The target was a nucleotidyl transferase of the AbiEii/AbiGii toxin family, from Bacillota.

Target sequence: MKVQSIERTLADKIFAICDYYLQDNITRHSRHLYDIYKLLPLVPLDDTFKNLILEVRNIRATSPICPSANPNISISKLLRQIVEKQSYKTDYDTLTIGLLDEKIPYNTAITALLEIIKSNIFE

Starting nanobody binder, numbered sequentially along the chain: QVQLVESGGGLVQAGGSLRLSCAASGFTVSERSMYWYRQAPGKEREWVAAIYHKVDLTEYADSVKGRFTISRDNAKNTVYLQMNSLKPEDTAVYYCYVNIGGGYWGQGTQVTVSA

Here is the predicted structure of the unmutated complex.
């Protein structure tokens, strides 16, 4: 039985949170922010992961439902906008937080995006 | 309160052109990503085109790429679909769509392309 790697899952969720942002489809999808926060410590942000990101992006670019994979789109810029505008905060605070066993507040979960931006892994 | 009203459909010969309009009310089109979908008889509704507001990007289904162009006129609060080089397989009801805390569809406009 094959399972998706933790690294692949993290990469897919980063693209997904950008796609939902671009698509005005935030509602009920802020759980991905919590998931990124939980996955990030398990994944080294190194050249191996950067190569996986490129592979994931190429696959997603063939899909019309994955606008963030378009080569003209900066993932770092989108993540920065998501952080600065707090685009997921209302959905997280009203829907996601109530579903979590461990009540991780939005301001804690969002630090995962700041760490990703700071790493320059999408540059 | 959110309303989408499509217009501009009709009967056209293959190789012809039509421009569809989606007049929006209850929200500002420049502040939302907007979409065109279509549904042929006996088939599921399929995505056709998107125009995004947070980035300068338009996207198209492979079947229409190079022939169709999505655009908007912010002054008229209207989204357009310019359809060129029409084919019989483009025959469908065309729908405008927006997500504002939930999906909103227009009533659709019929496009019929004869051989």
């Amino acid at each position: 039985m094959k399972v998706q790697s933790i690294e692949r899952t993290l990469a897919d969720k980063i693209f997904a949170i950008c796609d939902y942002y671009l698509q005005d489809n935030i509602t009920r999808h802020s759980r991905h922010l919590y998931d990124i926060y939980k996955l990030l410590p398990l994944v080294p942000l190194d050249d191996t992961f950067k190569n996986l990101i490129l592979e994931v992006r190429n696959i997603r670019a063939t899909s019309p439902i994955c606008p963030s994979a378009n080569p003209n789109i900066s993932i770092s810029k989108l993540l920065r906008q998501i952080v600065e505008k707090q685009s997921y905060k209302t959905d997280y605070d009203t829907l996601t937080i109530g579903l979590l066993d461990e009540k991780i507040p939005y301001n804690t979960a969002i630090t995962a995006l700041l760490e990703i931006i700071k790493s320059n892994i999408f540059e | 309160q959110v309303q989408l009203v499509e217009s501009g459909g009709g009967l056209v010969q293959a190789g012809g052109s039509l421009r569809l309009s989606c007049a929006a009310s209850g929200f500002t089109v420049s502040e939302r990503s907007m979409y065109w979908y279509r549904q042929a008889p006996g088939k599921e509704r399929e995505w056709v085109a998107a125009i995004y507001h947070k980035v300068d990007l338009t996207e198209y289904a492979d079947s229409v790429k190079g022939r169709f162009t999505i655009s908007r006129d912010n002054a008229k609060n209207t989204v357009y679909l310019q359809m060129n080089s029409l084919k019989p397989e483009d025959t469908a009801v065309y729908y405008c769509y927006v997500n504002i805390g939930g999906g909103y569809w227009g009533q659709g406009t019929q496009v019929t392309v004869s051989a």

All structures and binding outcomes described here were predicted from models of the complex, and none was measured.

The first design changed Ser33 to Ala in the binder's CDR1. The serine had hydrogen-bonded to the backbone of target Leu22, while its own backbone bonded to target Asp24. The change was predicted to be favorable for binding, and this design became the template, the best so far and the basis for further changes. Ala33 gave up the bond to Leu22, kept the backbone bond to Asp24 and rested against target Gln23. A hydroxyl must shed water to enter an interface, so a compact nonpolar contact may have been the better bargain.

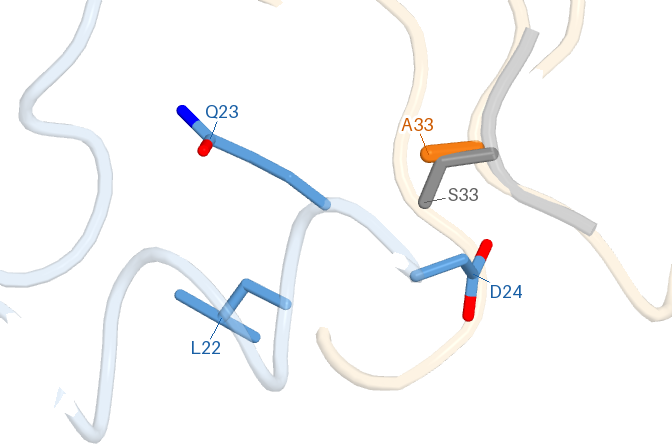
Binder Ser33 to Ala, with the old side chain in gray, the new one in orange, and target Leu22, Gln23 and Asp24 in blue. In every panel, a dashed line is a polar contact in that particular model; the text goes by what most predictions agree on, which may be fewer bonds.

In CDR2, the binder's Tyr52 lay against target Leu22 and Pro67. With Tyr52 changed to Leu, the complex was expected to be far less stable, and the template was kept. No reliable binding arrangement emerged for this design. Leucine is hydrophobic, but it probably could not replace the broad aromatic face that tyrosine can present to a proline ring.

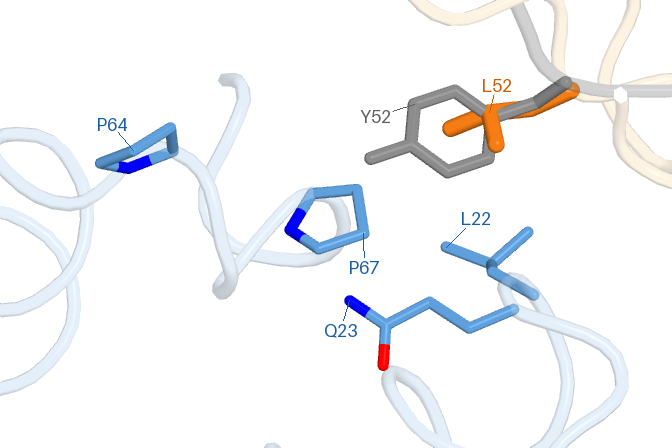
Binder Tyr52 to Leu, with target Leu22, Gln23, Pro64 and Pro67.

The next design changed Leu57 to Lys, at a CDR2 position that touched target Pro67, Asn70 and Ile73. Introducing lysine was predicted to lower binding sharply, and the change was dropped. The binder could not be placed on the target with confidence. A likely reason was the cost of bringing a charged amine against a patch of uncharged, largely nonpolar side chains.

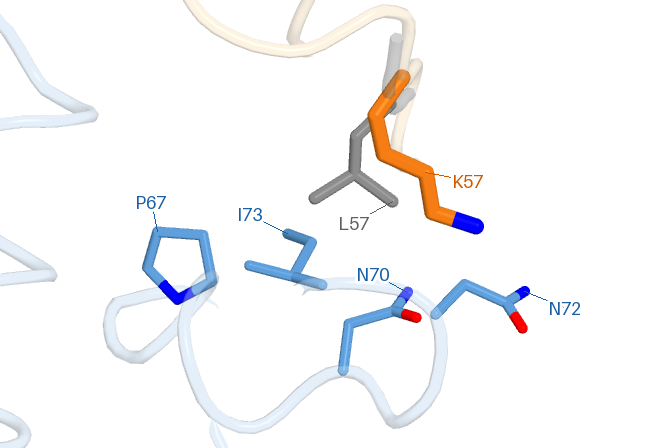
Binder Leu57 to Lys, with target Pro67, Asn70, Asn72 and Ile73.

Binder Lys54, also in CDR2, formed a salt bridge with target Asp24, hydrogen-bonded to the backbone of target Tyr21, and lay along Tyr21 and Leu22. Relative to the template, Lys54 to Glu made a much poorer predicted binder and was not retained. Its position on the target was uncertain. Glutamate presumably repelled Asp24, and its carboxylate could not donate a hydrogen bond as the amine had.

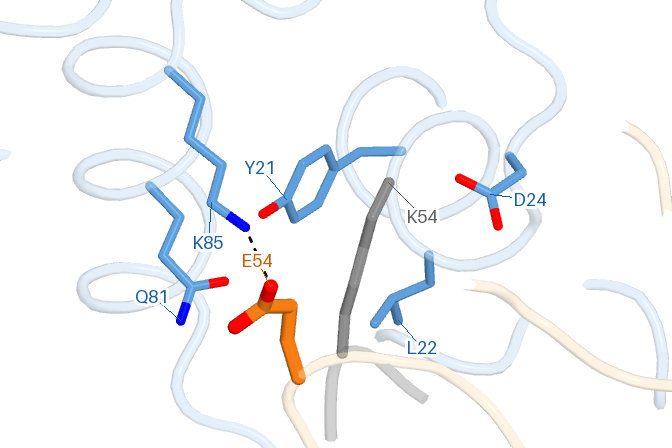
Binder Lys54 to Glu, with target Tyr21, Leu22, Asp24, Gln81 and Lys85.

Val55 to Asp was evaluated next, replacing a CDR2 side chain that sat against target Leu22 and Ile73. The resulting design was computed to bind far more loosely than the template, so valine stayed. The model offered no dependable contacts for the aspartate. Although similar to valine in size, it would probably have had to give up water beside hydrocarbon side chains that could not compensate its charge.

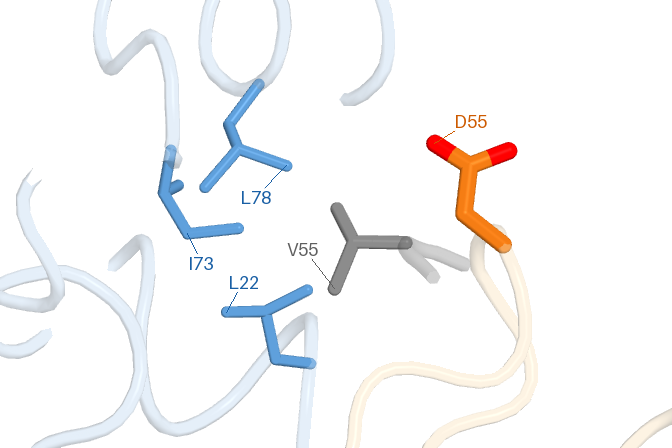
Binder Val55 to Asp, laid onto the template's pose, with target Leu22, Ile73 and Leu78.

His53 in the binder's CDR2 both touched target Asp24 and hydrogen-bonded to it. His53 to Phe was predicted to be strongly unfavorable for binding and was set aside. No well-defined complex was obtained. Phenylalanine preserved a flat ring but lacked the nitrogens of histidine, which suggested that a ring alone was not enough beside this carboxylate.

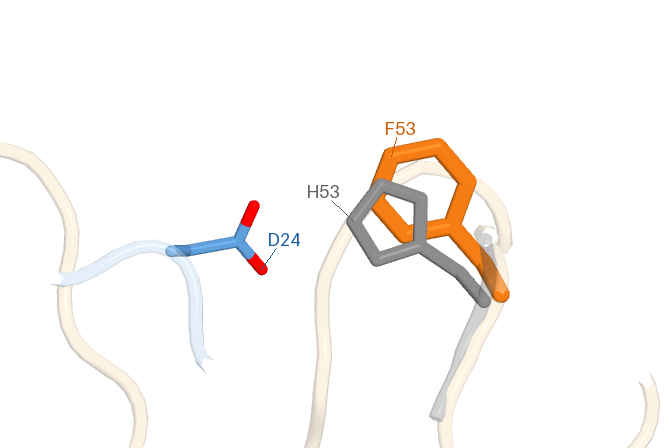
Binder His53 to Phe, with target Asp24.

Another design changed Leu57 to Phe, where the binder's leucine met target Pro67, Asn70 and Ile73. Once the binder acquired this ring, the modeled complex was much less stable, and the template stood. Phe57 still reached Asn70 and Ile73 but no longer Pro67, and nearby binder Val55 lost its contact with Ile73. The larger, more rigid side chain seemed to disturb the fit of a patch shared with its neighbor.

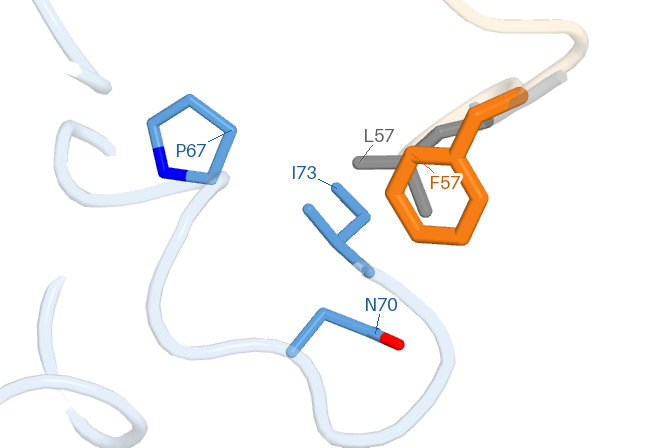
Binder Leu57 to Phe, with target Pro67, Asn70 and Ile73.

Asp56 to Pro altered the CDR2 residue between binder Val55 and Leu57, which had no persistent contact with the target. Introducing proline was predicted to raise binding, and the design carrying Ala33 and Pro56 became the template. Pro56 made no lasting contact either, so contacts did not explain the gain. Because proline restricts the backbone, it may have held the loop in a shape that suited the residues on either side.

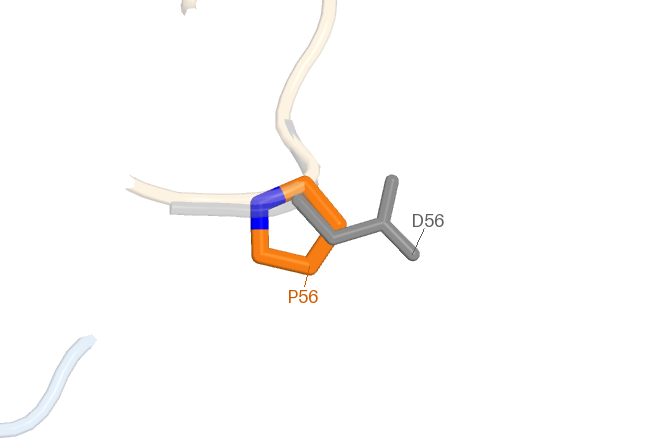
Binder Asp56 to Pro, with no target residue near enough to be drawn.

Val55 to Ile added a carbon to the binder side chain facing target Leu22 and Ile73. Relative to the template, it made a roughly equivalent binder in the prediction, and valine was retained. Ile55 touched the same partners. Elsewhere, binder Tyr52 gained contact with target Leu22, while binder Leu57 lost contact with target Asn70. The site apparently accepted a slightly larger aliphatic group without rewarding it.

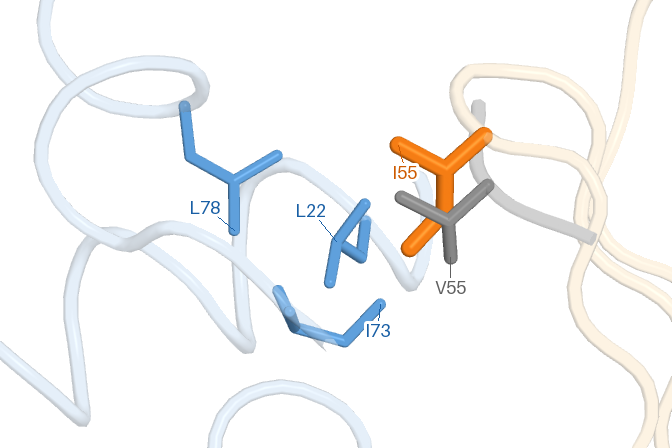
Binder Val55 to Ile, with target Leu22, Ile73 and Leu78.

The change under evaluation was then Ala33 to Ile in CDR1, where alanine touched target Gln23 and bonded through its backbone to target Asp24. The result was a far looser predicted binder than the template and was discarded. It had no trustworthy placement on the target. With the binder's backbone so close to its partner here, there was probably too little room for a branched side chain.

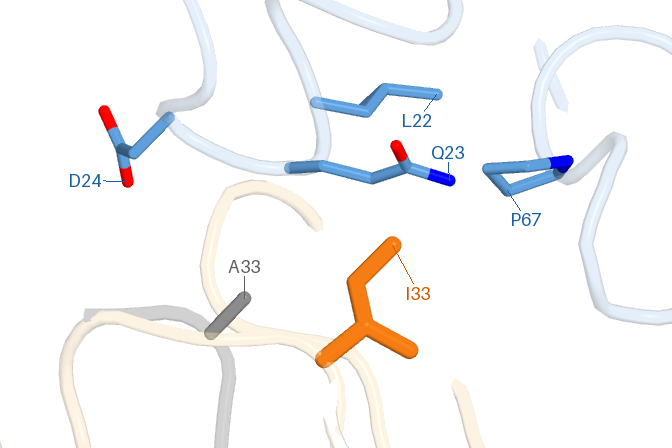
Binder Ala33 to Ile, with target Leu22, Gln23, Asp24 and Pro67.

In the current template, binder Tyr52 leaned on target Pro67. Tyr52 to His was computed to be highly unfavorable for binding, and tyrosine remained. The contacts of the histidine could not be assigned with confidence. Its ring is aromatic but smaller and more polar than that of tyrosine, and it may have covered the proline poorly.

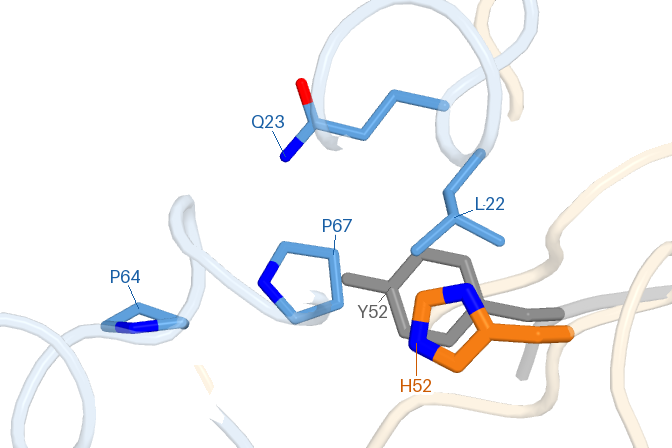
Binder Tyr52 to His, with target Leu22, Gln23, Pro64 and Pro67.

Ala33 to Phe replaced the binder's methyl group beside target Gln23, next to the backbone hydrogen bond with target Asp24. With phenylalanine in place, the complex was expected to be much less stable, and the change was not carried forward. No convincing bound arrangement was found. As with isoleucine, bulk was the likely cause, since both nonpolar side chains larger than alanine had fared badly.

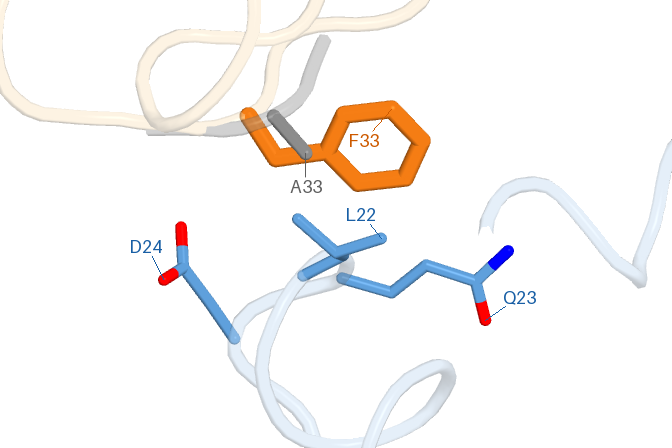
Binder Ala33 to Phe, with target Leu22, Gln23 and Asp24.

The following design changed Lys54 to Tyr. The binder's lysine had paired with target Asp24, bonded to the backbone of target Tyr21 and pressed against Tyr21 and Leu22. Introducing tyrosine greatly lowered predicted binding, leaving the template unchanged. The geometry of the complex was unresolved. Since a neutral replacement had now fared badly as well as an acidic one, losing the positive amine on its flexible stalk seemed costly even without charge repulsion.

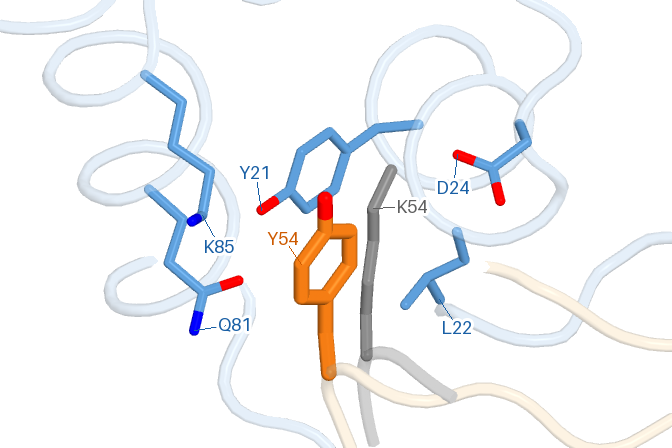
Binder Lys54 to Tyr, with target Tyr21, Leu22, Asp24, Gln81 and Lys85.

His53 to Lys exchanged the binder ring that touched and hydrogen-bonded to target Asp24 for a long, positively charged chain. Compared with the template, this made a much poorer binder in the model, and histidine was kept. The design could not be positioned reliably. Lysine can in principle pair with aspartate, so this result and that of phenylalanine suggested a need for a hydrogen-bonding group at the particular reach and angle of histidine.

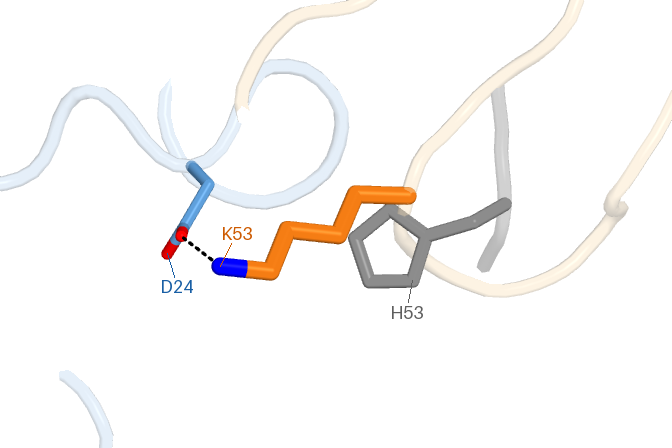
Binder His53 to Lys, with target Asp24.

Tyr52 to Leu was evaluated again, now on the template containing Pro56, in which the binder's tyrosine contacted target Pro67. The design was predicted to bind far more loosely than the template and was not adopted. This time the contacts could be read: Leu52 touched target Leu22 and Pro67, but Asn99 in the binder's CDR3 lost its hydrogen bond to target Asn25. Reaching the proline was apparently not enough, and the different shape may have shifted how the binder sat.

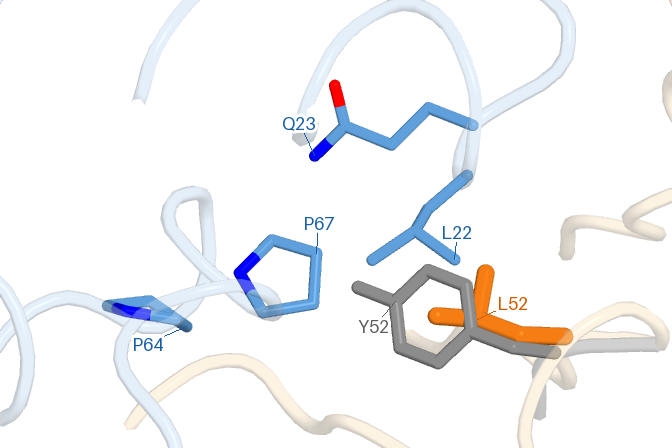
Binder Tyr52 to Leu, shown beside target Leu22, Gln23, Pro64 and Pro67.

Tyr35 in the binder's CDR1 only grazed target Gln23. Tyr35 to Phe was predicted to be favorable for binding, and it joined Ala33 and Pro56 in the template. Phe35 settled against Gln23, binder Tyr52 gained contact with target Leu22 and Gln23, and binder Asn99 came to touch target Asp24. Binder His53 no longer packed against Asp24 but kept its hydrogen bond. Removing the hydroxyl plausibly allowed a closer fit around this stretch of the target.

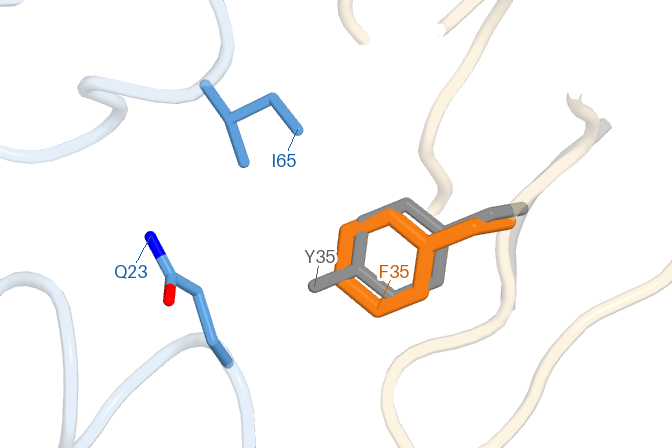
Binder Tyr35 to Phe, with target Gln23 and Ile65.

The binder's Tyr52 now spanned target Leu22, Gln23 and Pro67. When the binder acquired Tyr52 to Val, the computed complex was far less stable, and the template was retained. No clear mode of binding appeared. Valine was probably too short to bridge these residues, consistent with the need for a large ring implied by leucine and histidine.

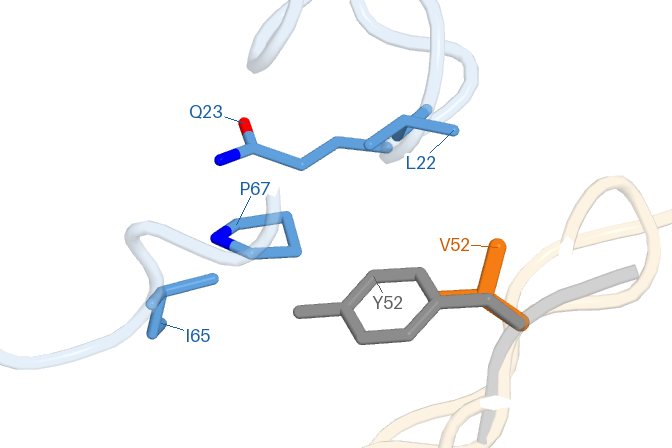
Binder Tyr52 to Val, laid onto the template's pose, with target Leu22, Gln23, Ile65 and Pro67.

Leu57 to Gly changed a binder residue that, in this template, lay against target Pro67 and Asn70. Introducing glycine was predicted to lower binding severely, so leucine stayed. The model left the binder's placement in doubt. Glycine offered no side chain for packing and may also have loosened CDR2. Taken with lysine and phenylalanine, it pointed to a preference for a medium-sized aliphatic residue.

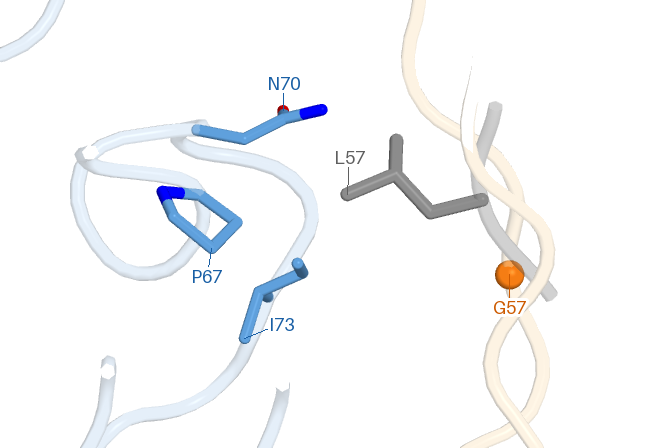
Binder Leu57 to Gly, with target Pro67, Asn70 and Ile73.

The best design overall combined Ser33 to Ala, Tyr35 to Phe and Asp56 to Pro. It was predicted to bind far better than the starting nanobody, and its interface was modeled with confidence.

Final sequence: QVQLVESGGGLVQAGGSLRLSCAASGFTVSERAMFWYRQAPGKEREWVAAIYHKVPLTEYADSVKGRFTISRDNAKNTVYLQMNSLKPEDTAVYYCYVNIGGGYWGQGTQVTVSA

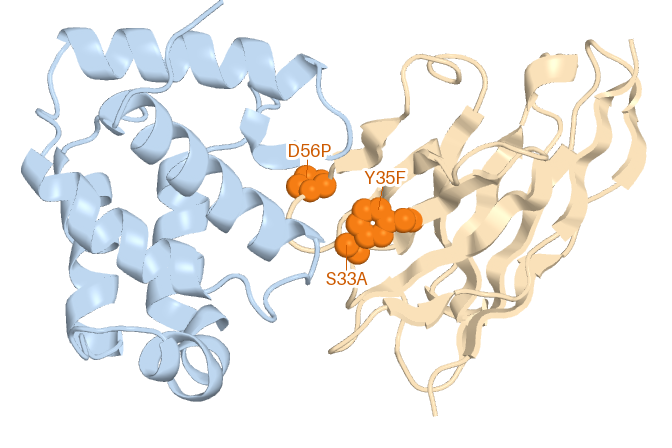
The whole final complex, with the target in pale blue, the binder in pale orange, and the changed side chains of Ala33, Phe35 and Pro56 as orange spheres.

The predictions favored a binder that engaged the target from Tyr21 to Asn25 and along the loop residues from Pro64 to Ile73, chiefly through CDR2. In the binder, this meant a large aromatic Tyr52 across target Leu22, Gln23 and Pro67, with a hydrogen-bonding His53 and a positive Lys54 at target Asp24. It also meant aliphatic side chains at position 55, valine or isoleucine against target Leu22 and Ile73, and at position 57, leucine against target Pro67 and Asn70. Binder Trp47 on target Pro64 and Ile65, Glu59 on target Pro67, and Asn99 at target Asp24 and Asn25 completed the interface, although these were never varied.

Around that core, the predictions favored modest adjustments to the binder: a small alanine at 33, a ring without a hydroxyl at 35, and a proline at 56 that made no steady contact with the target. They disfavored bulk at 33, smaller side chains at 52, phenylalanine or lysine at 53, loss of the positive charge at 54, and charged residues at 55 or 57, along with either an aromatic ring or a missing side chain at 57.